# Substitutions in a minibinder against a Flavobacterium OmpA family protein

The target was an OmpA family protein from an unclassified Flavobacterium, possibly a single domain of it.

Target sequence: KIIYFDLDKSFIRPDDALELVKIVDVMEQNPTMEIDVRSHTDCRQTAAYNAALSDRRAKSTMAWLISKGIAKNRLTGKGYGESQLVNDCGCEPTNQSNCSEEQHQANRRSEFIITKL

Starting minibinder: GIRPLIRKAQRFARELKKSMDASIEVRYNQIIISANTEYDEIKLAEAYAARIDFIAAFDAEAKARGINMDMWFEEDDNGIVSLVIEFAEEDVQ

Modelled complex:
């Protein structure tokens, strides 16, 4: 399950909230489950900018889950900046990308990895 | 400009303060709402989650003015959790 972000934004979109409810439901049904939130950007900013932005995305994602009653100690999360793209839309070597906005949108995301059941 | 958006964010922050123990800091392009206790940290997260539609609409208003809005949580070295609302004029290329 994946949630997505707008360019240069780290707050939760209304469509993300619909997906996050499903994650809360699964975690409530499995009370020992812990998850790692991994958050990412597309390549079109500096590495430093993207590291900070992706960390903020992870924190926004975790804050939403906490607001719905998920204990803080069941969650970890961090940003990966542009280091783990899901497609070939990197900006190296020219620091430019020929990809469509839809392809970049696929990279602006938070992923959920089960770390304990 | 940025000033009407800052005023709207201040009103949002003052509304939150009615239901929790929080401090509000206003900077040129930011409103920072800091939870004074761990209980208020949870209240702040709840207020954020309850207002996802409001936040989306606020973002659309900022975008119409050529202003980027972002909103995030951060924690300082003393463990104080804050919600930061930031506005930045978008670059014109």
């Amino acid at each position: 399950k994946i949630i997505y972000f707008d360019l240069d934004k780290s707050f939760i979109r209304p469509d993300d909230a619909l997906e996050l409810v499903k994650i809360v439901d699964v975690m409530e049904q499995n009370p020992t489950m812990e998850i790692d939130v991994r958050s990412h950007t597309d390549c079109r900013q500096t590495a430093a900018y993207n590291a900070a932005l992706s960390d903020r995305r992870a924190k926004s994602t975790m804050a939403w889950l906490i607001s719905k009653g998920i204990a803080k100690n069941r969650l970890t999360g961090k940003g990966y900046g542009e280091s783990q793209l899901v497609n070939d839309c990197g900006c190296e070597p020219t620091n430019q990308s020929n990809c469509s906005e839809e392809q970049h949108q696929a990279n602006r995301r938070s992923e959920f990895i089960i770390t304990k059941l | 400009g940025i000033r009407p958006l800052i005023r709207k964010a201040q009103r949002f922050a003052r509304e939150l303060k009615k239901s929790m123990d929080a401090s509000i800091e206003v900077r040129y392009n930011q409103i920072i709402i800091s939870a004074n206790t761990e209980y208020d940290e949870i209240k702040l997260a709840e207020a954020y989650a309850a207002r996802i539609d409001f936040i989306a609409a606020f973002d659309a208003e900022a975008k119409a003015r050529g202003i980027n809005m972002d909103m995030w949580f951060e924690e300082d070295d003393n463990g104080i959790v804050s919600l930061v609302i930031e506005f930045a004029e978008e670059d014109v290329q």

All structures and outcomes described here are computed predictions, and none was measured in an experiment.

## I55F and M71T

Combining I55F in the binder's second helix with M71T in its third strand gave a poorer predicted binder than the starting design. Ile55 and Met71 had both rested against Phe11, in a target loop. Thr71 kept that contact and a backbone hydrogen bond to the target's Ser10, but Phe55 found no consistent partner. The larger ring may have fitted badly beside Phe11, although neither substitution was tried alone.

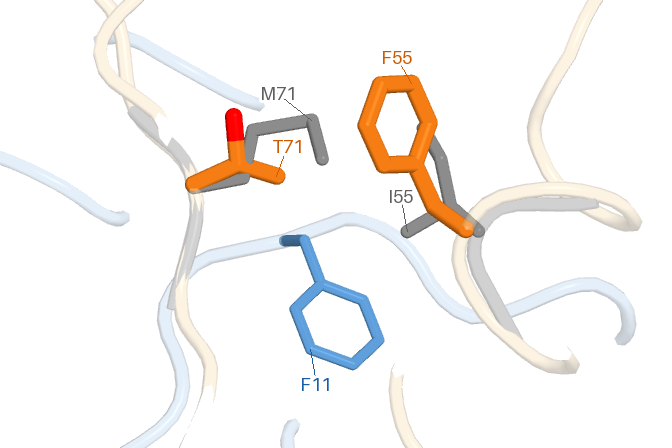
M71T and I55F near the target's Phe11, with old side chains in gray, new ones in orange and target residues in blue. Here and below, any dashes link polar atoms that lie close in one sampled model; only those that persist from model to model count as bonds in the text.

## I52N

I52N, in the second helix, made a much poorer predicted binder. Ile52 had nestled among the target's Ile12, Arg13, Pro14 and Trp64. Asn52 still touched Pro14 and formed a hydrogen bond to the Ile12 backbone, but lost the remaining packing. A polar amide was probably a weak replacement for a hydrocarbon side chain in this largely hydrophobic patch.

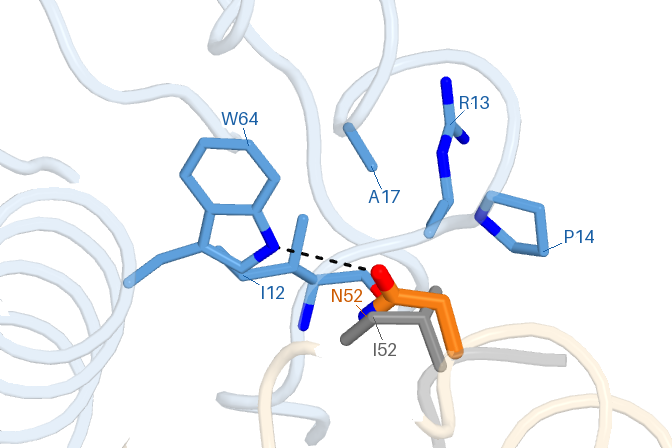
I52N among the target's Ile12, Arg13, Pro14, Ala17 and Trp64.

## F73M

The third-strand mutant F73M was a poorer predicted binder. Like the phenylalanine, Met73 lay against Ala63 in a target helix. Elsewhere, the binder's Tyr48 left the target's Ile12 for Ser60, and its Ala45 lost the target's Ser67. These shifts suggested that the rigid ring had helped seat the binder in a way that a flexible chain could not.

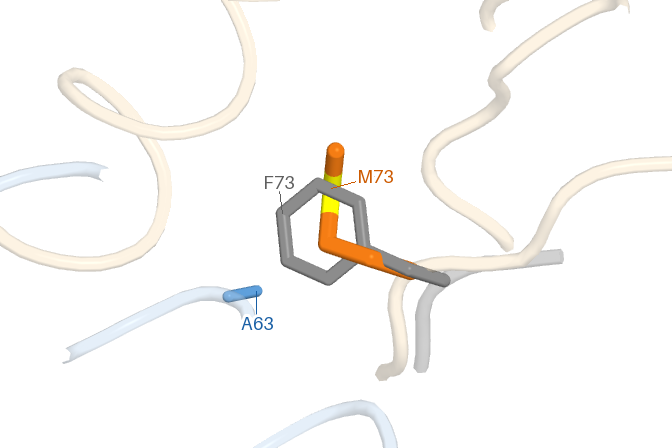
F73M beside the target's Ala63.

## E46L and M71A

A much poorer predicted binder resulted from pairing E46L, in the second helix, with M71A. Leu46 touched the target's Ser67, as the glutamate had. Ala71 preserved the backbone hydrogen bond to the target's Ser10, which needs no particular side chain, but no longer reached Phe11. Either that lost packing or a nonpolar leucine beside a polar serine could have been costly.

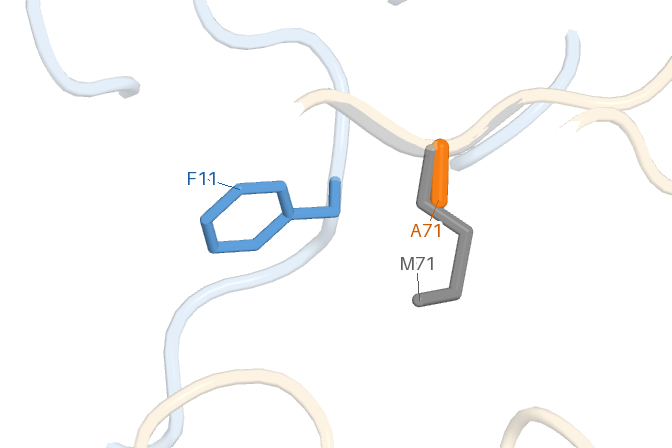
M71A near the target's Phe11.

## E41D and F73Y

With E41D in the second helix and F73Y in the third strand, the mutant was a poorer predicted binder. Glu41 had formed a salt bridge with the target's Lys72, and aspartate, one carbon shorter, did not maintain it. Tyr73 stayed against the target's Ala63, while the binder's Met69 lost the target's Phe11. The missing bridge was a plausible cause, but the added hydroxyl could also have contributed.

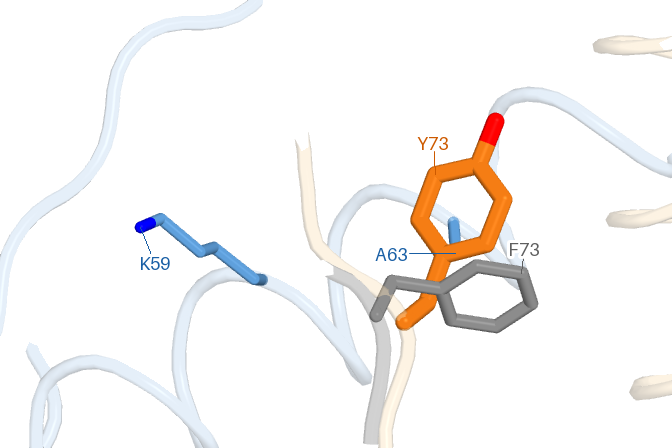
F73Y with the target's Lys59 and Ala63.

## W72F

W72F, in the third strand, gave a better predicted binder and replaced the starting design as the running best. Both rings lay against Arg56 in a target helix, and aromatic faces generally suit arginine's flat, charged group. The smaller ring may have fitted more easily, but the contacts did not explain the gain: the binder's Met69 and Met71 both lost the target's Phe11, and Met71 also lost its backbone hydrogen bond to Ser10.

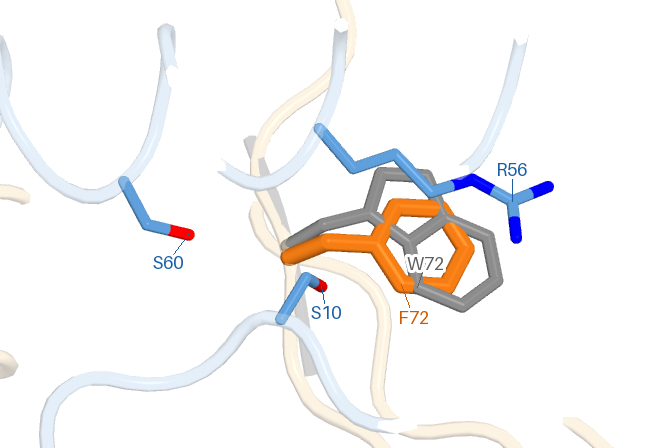
W72F with the target's Ser10, Arg56 and Ser60.

## M69K

Against the new running best, the third-strand substitution M69K produced a much poorer predicted binder. Lys69 retained the methionine's backbone hydrogen bond to the target's Lys9, though the binder's Tyr48 lost contact with the target's Phe11. A positive charge may have been unwelcome near Lys9 and the nonpolar Phe11, or methionine may have supported the binder's own fold.

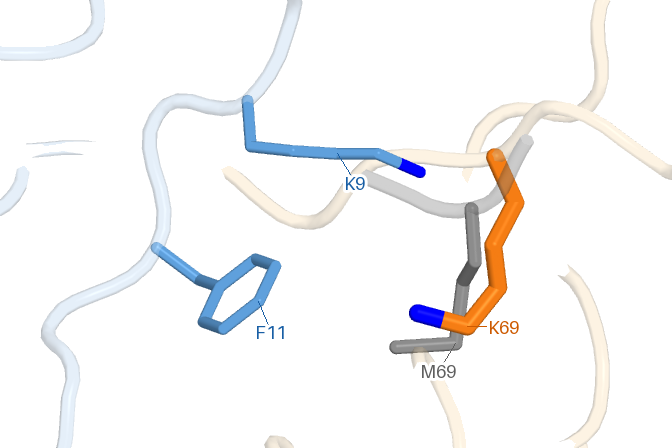
M69K near the target's Lys9 and Phe11.

## E46L, I52L and F73L

The triple mutant E46L, I52L and F73L was a much poorer predicted binder. In the second helix, Leu46 and Leu52 kept their predecessors' contacts, but on the strand Leu73 only grazed the target's Lys59 and Ala63. The binder's Ala45 lost the target's Ala63 and Ser67, and its Tyr48 traded a hydrogen bond with the Ile12 backbone for one with Ser60. The resemblance to F73M pointed toward loss of the ring, without isolating it.

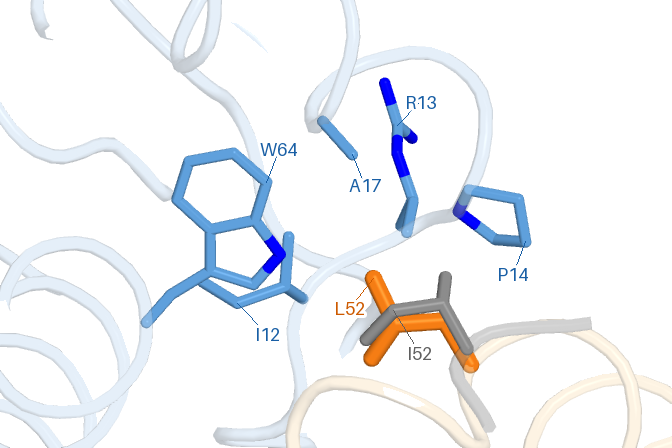
I52L with the target's Ile12, Arg13, Pro14, Ala17 and Trp64.

## A45M and I52L

Together, A45M and I52L in the second helix yielded a better predicted binder, and both were carried forward alongside W72F. Met45 kept the alanine's contacts with the target's Ala63 and Ser67 and extended to Ile66. Leu52 held the target's Ile12 and Pro14 but gave up Trp64, while the binder's Met71 regained the target's Phe11. Wider nonpolar coverage of the target helix may have helped, though the credit belonged to the pair.

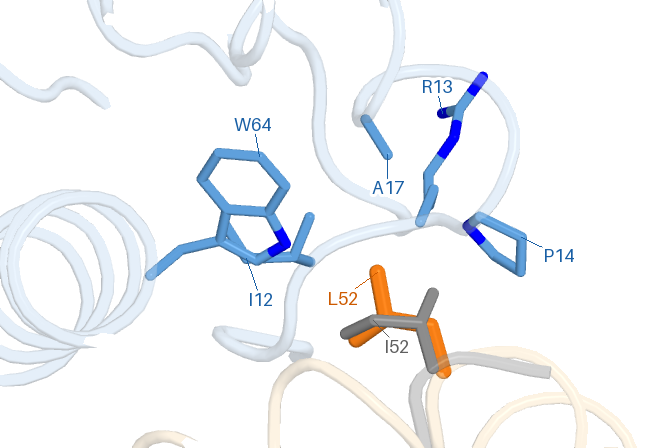
I52L amid the target's Ile12, Arg13, Pro14, Ala17 and Trp64.

## Y48V and D59L

Y48V with D59L, both in the second helix, was a much poorer predicted binder than the running best. Tyr48 had leaned on the target's Phe11 and Ile12 and hydrogen-bonded to the Ile12 backbone, whereas the short valine made no lasting contact. Leu59 still touched the target's Phe11 but gave up the aspartate's salt bridge with Lys9. Removing a negative charge near the target's Asp6 apparently did not offset these losses.

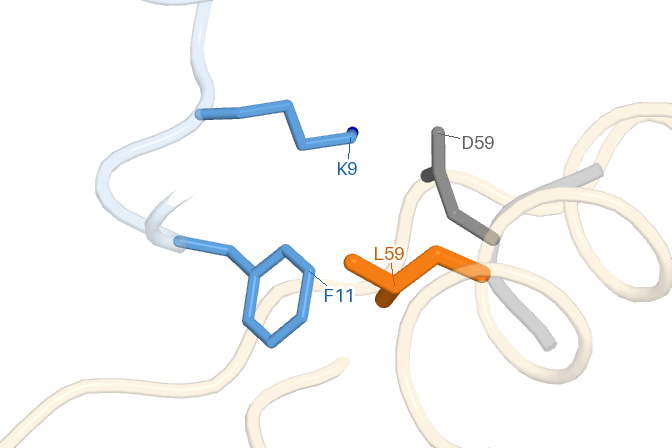
D59L beside the target's Lys9 and Phe11.

## A56Q, D70Y and F72M

Introducing A56Q in the second helix with D70Y and F72M in the third strand made a much poorer predicted binder. The mutant could not be placed reliably on the target, so its contacts were unknown. Previously, Ala56 had touched the target's Pro14, Phe72 had met Arg56, and Asp70 had hydrogen-bonded to the side chain and backbone of Ser10. A bulky tyrosine could have disrupted that polar fit, but any of the substitutions might have been responsible.

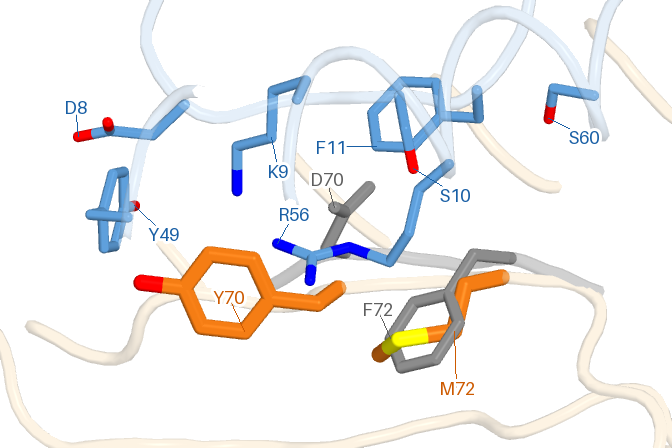
D70Y and F72M with nearby target residues, including Lys9, Ser10, Phe11 and Arg56.

## M45D, A49G and L52M

The second-helix combination M45D, A49G and L52M was also a much poorer predicted binder. Asp45 lost the target's Ser67 and put a charge against the nonpolar Ala63 and Ile66. Gly49 merely brushed the target's Trp64, on which the alanine had rested, and Met52 exchanged the target's Pro14 for Trp64. A poorly solvated charge and glycine's tendency to loosen helices were both possible costs.

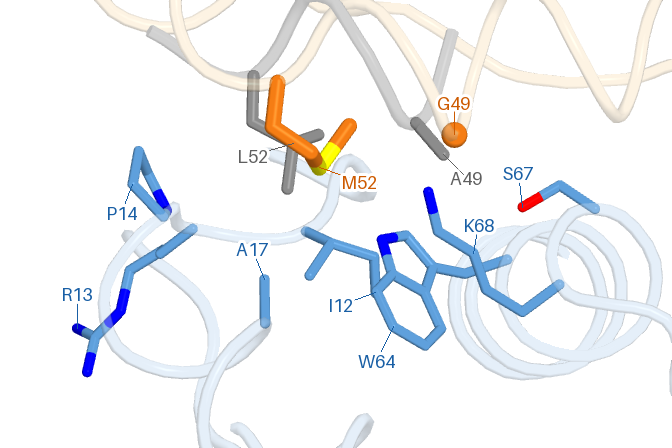
L52M and A49G with the target's Ile12, Pro14, Trp64, Ser67 and Lys68.

## I55L and E86A

Pairing I55L with the fourth-strand substitution E86A led to a poorer predicted binder. Leu55 failed to hold the target's Phe11, as Phe55 had earlier, suggesting that isoleucine's particular branching suited this spot. Ala86 also lost the glutamate's faint contact with the target's Arg56, removing a favorable charge nearby, so the effect could not be assigned to position 55 alone.

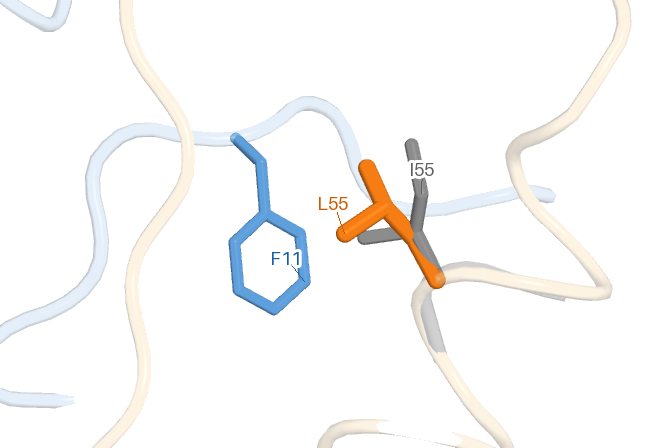
I55L near the target's Phe11.

## E41N and A49Q

The mutant carrying E41N and A49Q in the second helix was a poorer predicted binder. Neutral Asn41 lost the salt bridge to the target's Lys72. Gln49 kept the target's Trp64 and added Lys68, while the binder's Met45 lost the target's Ser67 and its Met71 lost Phe11. Some polar contacts appeared elsewhere, including a salt bridge from the binder's Lys63 to the target's Asp6, but evidently did not compensate.

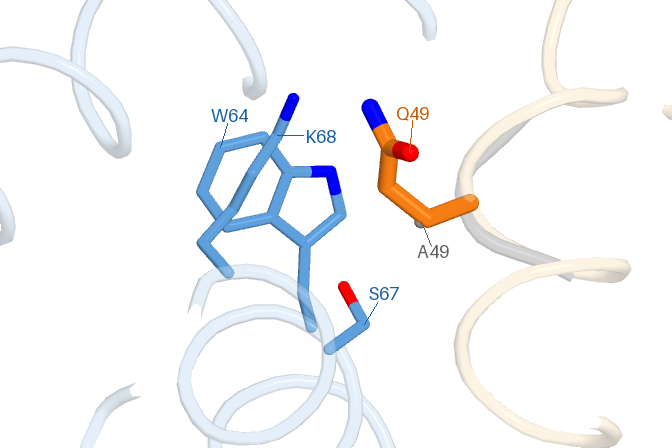
A49Q with the target's Trp64, Ser67 and Lys68.

## F73E

On its own, F73E gave a much poorer predicted binder. Where the ring had covered the target's Ala63, glutamate only skimmed Ala63 and Lys59, forming no salt bridge with the lysine. Considered with the methionine, tyrosine and leucine mutants, this suggested that the site preferred a flat, wholly nonpolar side chain.

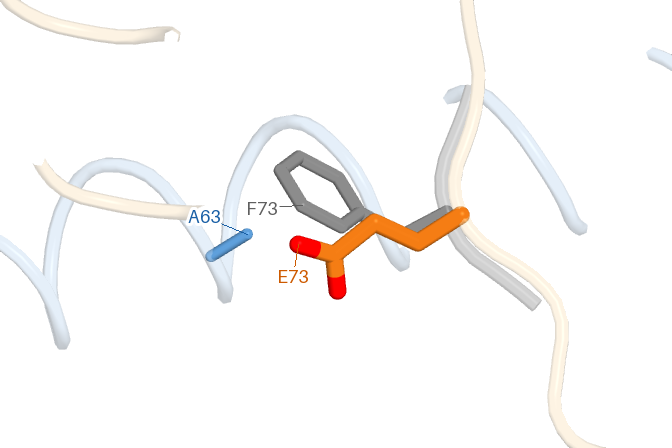
F73E beside the target's Ala63.

## N68S

N68S, in the third strand, was about as good a predicted binder as the running best and was not kept. Serine preserved the asparagine's hydrogen bond to the target's Lys9, although the binder's Asp59 lost its close packing with that lysine. Either small polar side chain seemed adequate here.

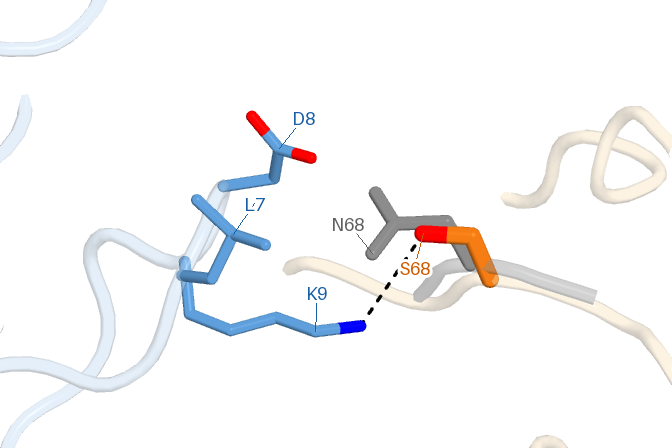
N68S with the target's Leu7, Asp8 and Lys9.

## A56K, K63D and E75D

A56K and K63D in the second helix, with E75D in the third strand, made a better predicted binder, which became the running best. The binder's Lys63 had lacked a consistent partner, whereas Asp63 formed a salt bridge with the target's Lys9. Lys56 kept the alanine's contact with the target's Pro14, and position 75 moved its slight contact from the target's Lys72 to Lys59. The binder's Asn68 gained a hydrogen bond to the target's Asp8 backbone, while Met71 lost Phe11. The charge reversal offered the simplest explanation, but was never tried separately.

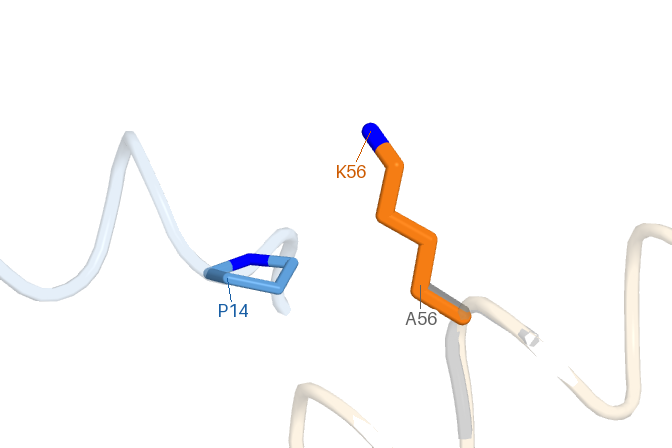
A56K beside the target's Pro14.

## M45P

With M45P, the design became a much poorer predicted binder. Met45 had spanned the target's Ala63, Ile66 and Ser67, but the proline mutant had no dependable modelled position on the target. Proline lacks both methionine's reach and the backbone NH used in helical hydrogen bonding, so it may have distorted the second helix.

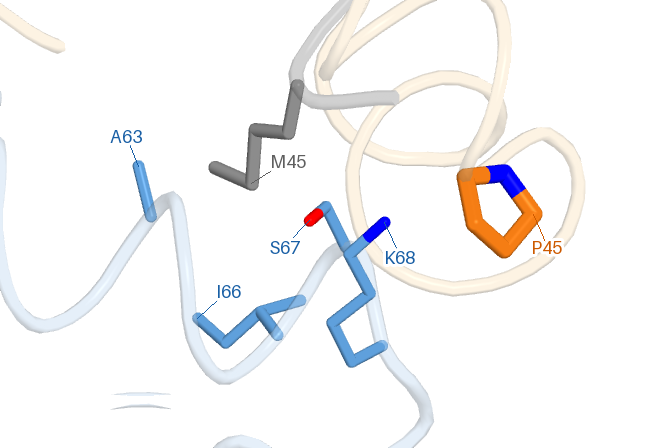
M45P, laid onto the earlier design's pose, with the target's Ala63, Ile66, Ser67 and Lys68.

## The resulting design

The best design overall carried A45M, I52L, A56K, K63D, W72F and E75D. It was a much better predicted binder than the starting design, and its interface was modelled with confidence.

Final sequence: GIRPLIRKAQRFARELKKSMDASIEVRYNQIIISANTEYDEIKLMEAYAARLDFIKAFDAEADARGINMDMFFEDDDNGIVSLVIEFAEEDVQ

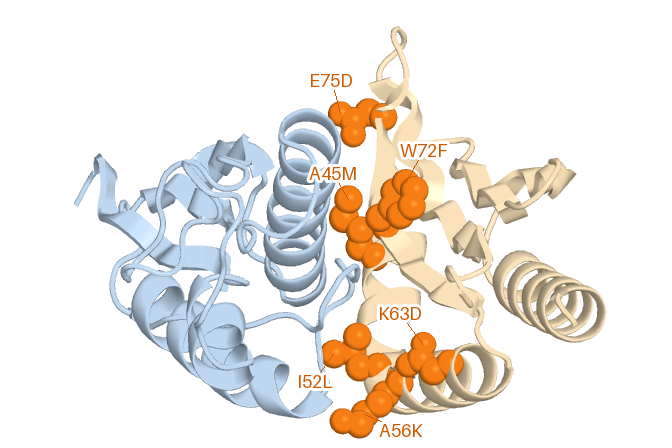
The whole final complex, with the target in pale blue, the binder in pale orange and side chains that differ from the start as orange spheres.

## What the predictions favored

The predictions favored a binder whose second helix and third strand engaged both the target's loop from Asp8 to Arg13 and its helix from Arg56 to Ser67. The best design met the target's Phe11, Ile12, Pro14 and Trp64 with Tyr48, a small Ala49, an aliphatic residue at 52 and Ile55. It covered the target's Ala63 with Phe73 and a long nonpolar Met45, which also reached Ile66. Against the target's Arg56, phenylalanine at binder position 72 was preferred to tryptophan.

Around this packing, the predictions favored acidic binder residues facing the target's basic ones: Glu41 at Lys72, Asp59 and Asp63 at Lys9, and Glu74 and Glu86 at Arg56. Along the target loop, hydrogen bonds came from a small polar residue at binder position 68, the Met69 backbone and Asp70.

The clearest things to avoid, each shown by a single substitution, were proline at binder position 45, asparagine at 52, lysine at 69, and methionine or glutamate at 73. Designs that altered Glu41, Glu46, Tyr48, Ala49, Ile55, Asp59, Asp70 or Met71 were also poorer predicted binders, but that evidence came only from combined substitutions.